# Designing a minibinder for ribosomal protein uL23

A methionine on a short helix marks the binding site on bacterial uL23, a protein of the large ribosomal subunit. Nearby lie an isoleucine-rich stretch and a cluster of phenylalanines.

Target sequence: MKNPRDIIIKPIITERSMADAEEKKFTFKVDKRANKIEIKNAVEVIFGVEVEKVSTMNMKGKLKRTGRFVGRRSDWKKAIVKLTPGSKGIQFFEGV

Starting binder, 85 residues in three helices: SEEDERITLFLQSSLANQYAYAKKLRKAKKAGASFKEIRKILRAGREAERKIGKKYGMEGFTETKEEEKELEEEDEEEEKKKKNQ

Modelled complex:
Amino acid sequence: MKNPRDIIIKPIITERSMADAEEKKFTFKVDKRANKIEIKNAVEVIFGVEVEKVSTMNMKGKLKRTGRFVGRRSDWKKAIVKLTPGSKGIQFFEGV
Amino acid sequence: SEEDERITLFLQSSLANQYAYAKKLRKAKKAGASFKEIRKILRAGREAERKIGKKYGMEGFTETKEEEKELEEEDEEEEKKKKNQ
Repeated sequence: MKNPRDIIIKPIITERSMADAEEKKFTFKVDKRANKIEIKNAVEVIFGVEVEKVSTMNMKGKLKRTGRFVGRRSDWKKAIVKLTPGSKGIQFFEGV
Repeated sequence: SEEDERITLFLQSSLANQYAYAKKLRKAKKAGASFKEIRKILRAGREAERKIGKKYGMEGFTETKEEEKELEEEDEEEEKKKKNQ
């Protein structure tokens, strides 16, 4: 199994993802090559939680000026992970 | 490894932060909070996320202001597409 920290790159924070967090839905930027099973396992290992559902979306990189060139930013994968209702994962952050 | 542990702690702290601010956001919306008050809560949550990134040496893994704008625009575009279907 690939290292979970290589699969989960960073959380994505928007007004929508912040609001979704109360429903135990969390949004991440993930390795573009990762499948739903790999993402589920990585989240469960990192956070010690049970994942109910993983949804992925392939995001097209936007046009971006890089110095003198106009290029396209890399495509990336967004994952929305819903934890089970009985998950204790959030409470393990005691001391936050 | 030591780097793996640091990344794990960063991610765990970030998720706890999001959940804490999600609860604040819900309470404010139930209390009839204005647009301005809602944006203040979101801004506070993003600032706390940046501090977590700095604490764990993960500043490059938190969102820049440009990225924040693009991500919000993408969410707005998704919402418009749902309306047009």

All structures and binding outcomes here are computed, not measured. Each step mutates the baseline, the best design so far. Residues belong to the binder unless labelled as the target's.

Step 1. I7 rests on target R5, L25 grazes target A19, and loop residue E63 skims target K10 to I13. Do I7K, L25V and E63Y make binding tighter or looser? Result: Tighter, by prediction, and all three join the baseline. Y63 lies against target K10 and I13 and hydrogen-bonds to the backbone of target P11 and I13. K7 also bonds to target backbone, and V25 meets target M18. Any of them could contribute.

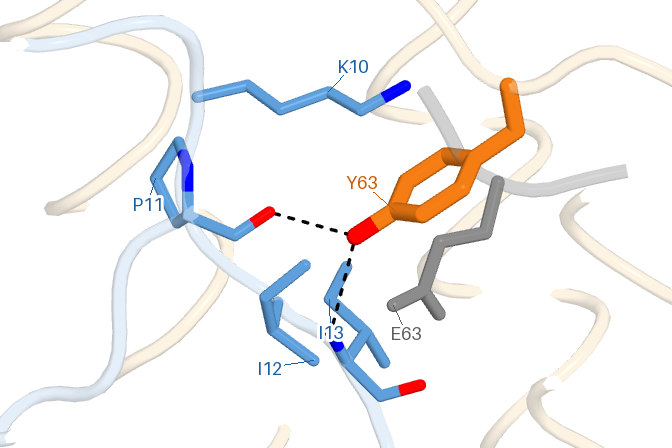
E63Y beside target K10 to I13, with the old side chain gray, the new one orange and target residues blue. These views use one predicted model apiece and draw its polar contacts as dashes; some don't hold up in repeat predictions, and the text doesn't count them.

Step 2. S14 sits against target P11, and F35 brushes target E15. Would S14F and F35E give a firmer hold? Result: No, the modelled hold is weaker, so the baseline stays. F14 still meets only target P11, and E35 has no steady partner. Crowding or charge repulsion may be responsible.

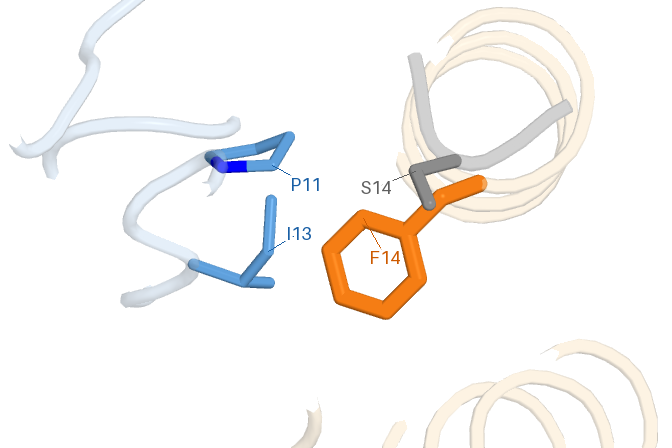
S14F with target P11 and I13.

Step 3. L42 and D75 both touch target T14 and E15, with D75 bonding to the latter's backbone. Do L42F and D75G cost anything? Result: Yes, predicted binding falls, and both are dropped. F42 adds target M18, but G75 loses the hydrogen bond, and glycine may loosen the third helix.

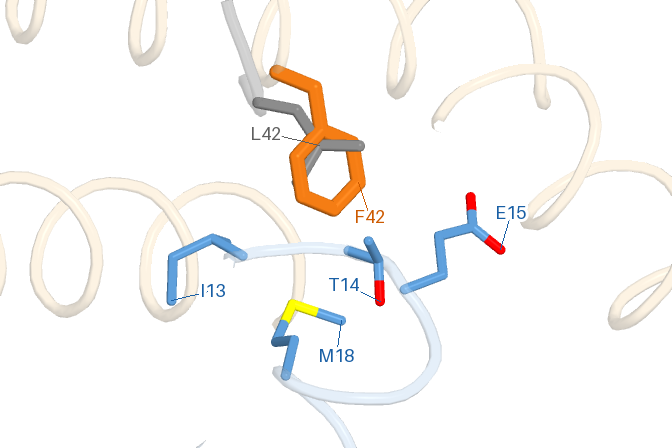
L42F with target I13, T14, E15 and M18.

Step 4. K7 bonds to the backbone of target R5 and I8, while L15 nestles among target F26, F28, F47 and F93. Is K7S with L15W better, worse or the same? Result: About the same in the model, so the baseline stands. W15 reaches target V49, L83 and I90, while S7 loses the backbone bonds. The effects may cancel.

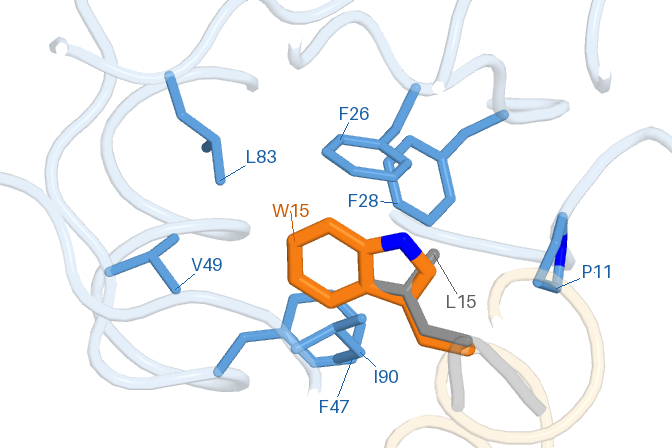
L15W with target F26, F28, F47, V49, L83 and I90.

Step 5. Y21 grazes target M18, A22 rests on it, and L42 touches target T14 and E15. Could Y21S, A22L and L42Q boost binding? Result: No, they are expected to reduce it, and none is kept. L22 shifts to target A21 and E22, and Q42 meets target E15 and M18. Polar glutamine may suit this patch less than leucine does.

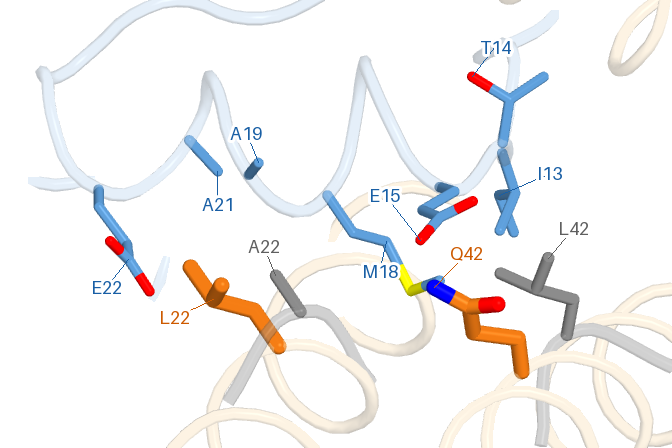
L42Q and A22L with target T14, E15, M18, A21 and E22.

Step 6. Loop residue F61 hardly reaches target I9 and K10. Does F61R bind more tightly or more loosely? Result: Far more tightly, by prediction, and it becomes the baseline. R61 hydrogen-bonds to the backbone of target R5, I8 and I9 and forms a salt bridge with target D6. Arginine's charged, donor-rich tip probably satisfies backbone oxygens that a phenyl ring cannot.

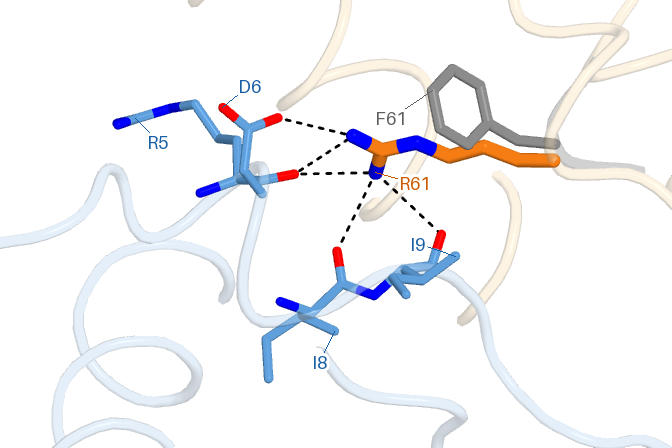
F61R with target R5, D6, I8 and I9.

Step 7. K82, near the binder's end, forms a salt bridge with target E15. Does K82I carry a cost? Result: Yes, computed binding weakens, so lysine stays. I82 finds no lasting contact. The positive charge may help the acidic third helix sit beside target E15.

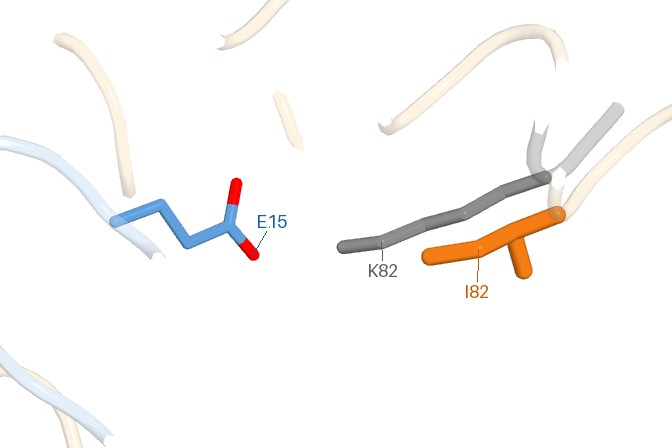
K82I with target E15.

Step 8. On the first helix, Q18 touches target P11 and M18 and bonds to the backbone of target I12, while V25 meets target M18. How do Q18F and V25Y compare with the baseline? Result: They are predicted to bind better, and both carry forward. F18 fits among target P11, I12, S17, M18 and F26. Y25 covers target M18 and A19 and hydrogen-bonds to target E15. The extra buried surface plausibly outweighs the lost backbone bond.

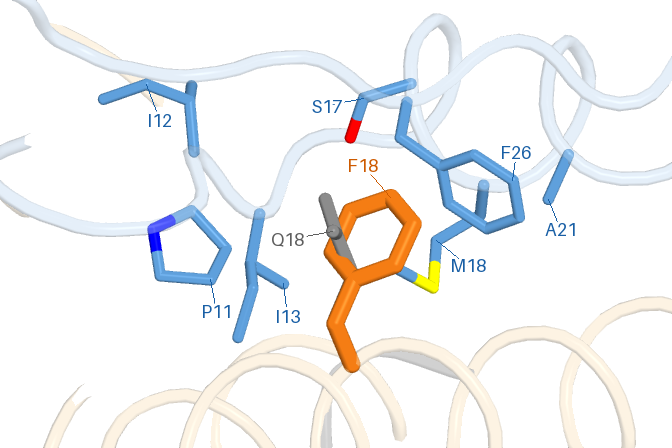
Q18F with target P11, I12, S17, M18 and F26.

Step 9. K23 brushes target E94, Y25 bonds to target E15, and E70 pairs with target R73. Could K23H, Y25M and E70Q strengthen binding? Result: No, modelled binding declines, and the baseline holds. M25 keeps tyrosine's neighbours without its hydrogen bond, Q70 loses the salt bridge, and H23 has no steady partner. The lost polar contacts are the likely cause.

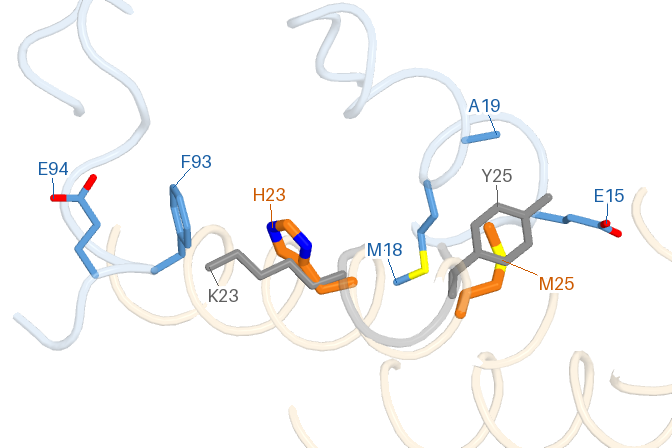
Y25M and K23H with target E15, M18, A19 and E94.

Step 10. L11 tucks between target R5, I8, I46 and F47. Does L11Y tighten or loosen binding? Result: It loosens predicted binding greatly, so leucine stays. Y11 keeps those neighbours and even adds hydrogen bonds to target backbone, so its contacts don't explain the drop. The ring may be too bulky for the helix to seat properly.

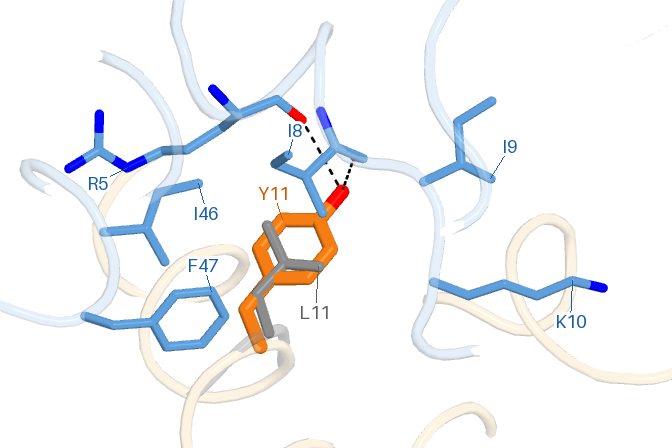
L11Y with target R5, I8, I46 and F47.

Step 11. On the second helix, G45 skims target I13, while R46 lies against it and bonds to its backbone. Would G45Y and R46V hold the target more firmly? Result: No, far less firmly in the model, and neither is kept. Y45 touches target I13, but V46 loses contact. Removing arginine's bond may hurt, as may adding bulk next door.

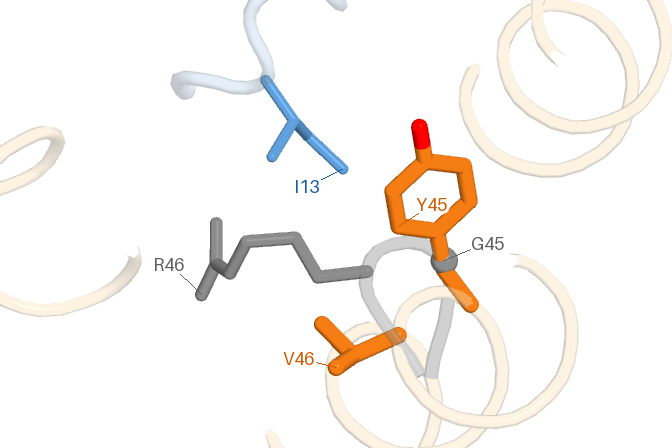
G45Y and R46V with target I13.

Step 12. L11 occupies its pocket by target I8 and F47, A16 touches target F93, and E67 pairs with target K10. Is there a price for L11F, A16T and E67D? Result: Yes, a large predicted loss, leaving the baseline unchanged. All three keep their partners, and F11 adds target I9. The echo of step 10 casts suspicion on the ring at position 11, though it is not tested alone here.

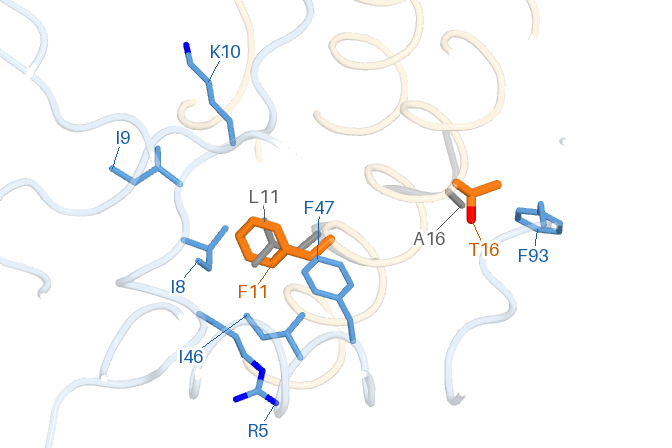
L11F and A16T with target I8, I46, F47 and F93.

Step 13. L11 contacts target I8 and F47, while R61 and Y63 grip the target backbone between R5 and I13. Is the combination of L11F, R61D and Y63L better, worse or the same? Result: Far worse, as computed, and it is discarded. F11 stays in the pocket, but D61 and L63 lose the original backbone bonds and meet target K29. The loop probably shifts, and D61 may repel target D6.

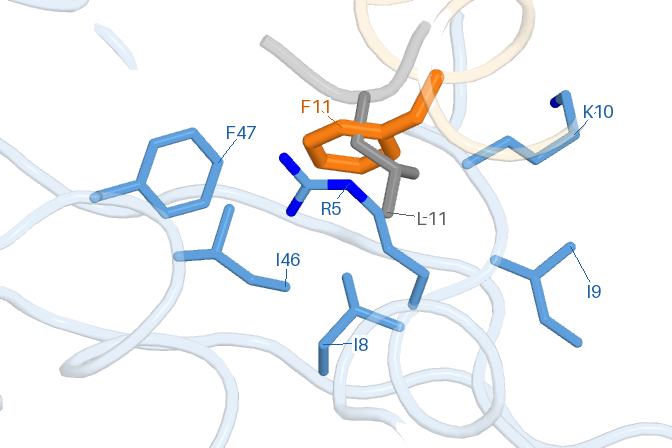
L11F with target R5, I8, I46 and F47.

Step 14. F18 sits among target P11, M18 and F26, and R46 bonds to the backbone of target I13. Could F18N and R46W improve binding? Result: No, a steep fall is expected, so both are dropped. W46 preserves the bond. N18 bonds to the backbone of target I12 but leaves target S17, M18 and F26, suggesting that lost hydrophobic packing is part of the cost.

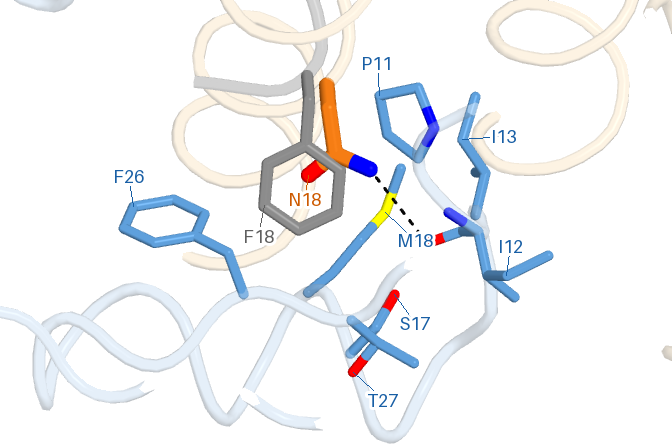
F18N with target P11, I12, S17, M18 and F26.

Step 15. F35 grazes target E15, and Y63 bonds to the backbone of target P11 and I13. Is binding tighter or looser with F35K and Y63S? Result: Looser, by prediction, and the baseline stays. S63 makes only a hydrogen bond to target K10, and K35 has no stable contact. Serine seems too short to replace tyrosine, although losing F35, as in step 2, may also matter.

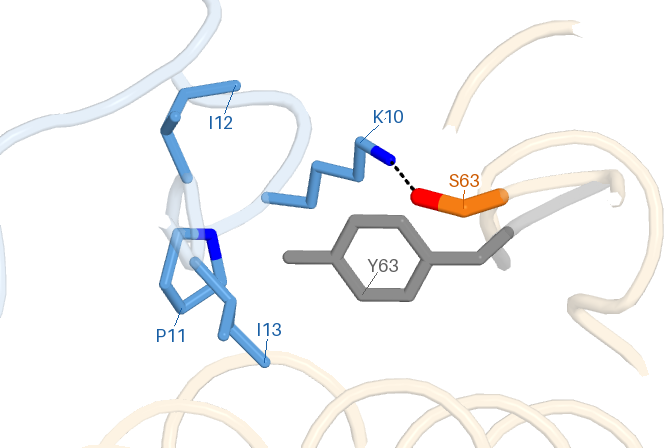
Y63S with target K10 to I13.

Step 16. F18 contacts target P11, I12, S17, M18 and F26. Would F18L give a firmer grip? Result: No, the predicted grip weakens, so phenylalanine remains. L18 keeps target M18 and F26 and gains target I13, but loses the others. The broader ring apparently fills this hollow better.

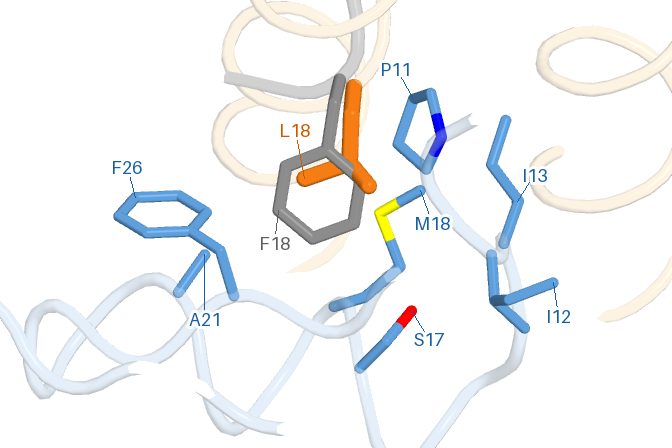
F18L with target P11, I12, I13, S17, M18 and F26.

The best design overall comes from step 8 and is predicted to bind far better than the start. It differs from the start by I7K, Q18F, L25Y, F61R and E63Y.

Final sequence: SEEDERKTLFLQSSLANFYAYAKKYRKAKKAGASFKEIRKILRAGREAERKIGKKYGMEGRTYTKEEEKELEEEDEEEEKKKKNQ

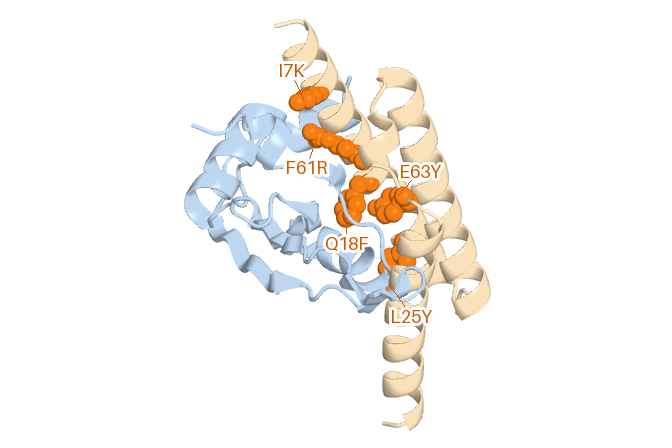
The final complex, with the target pale blue, the binder pale orange and side chains that differ from the start as orange spheres.

For this target, the predictions favor a first helix with well-fitted hydrophobic side chains: leucine at 11, phenylalanine at 18, and a sizeable nonpolar residue at 15 facing the target's phenylalanines. They also favor hydrogen bonds to the target's exposed backbone, most clearly from arginine at 61. Tyrosine at 63 and arginine at 46 make similar bonds, and tyrosine at 25 reaches target E15, though these three are only tested alongside other mutations.

Around the edges, the predictions favor complementary charges, such as lysine at 82, although its salt bridge is not a steady feature of the final model. They disfavor aromatic rings at 11, smaller side chains at 18, and combinations that strip the backbone bonds from 46, 61 or 63.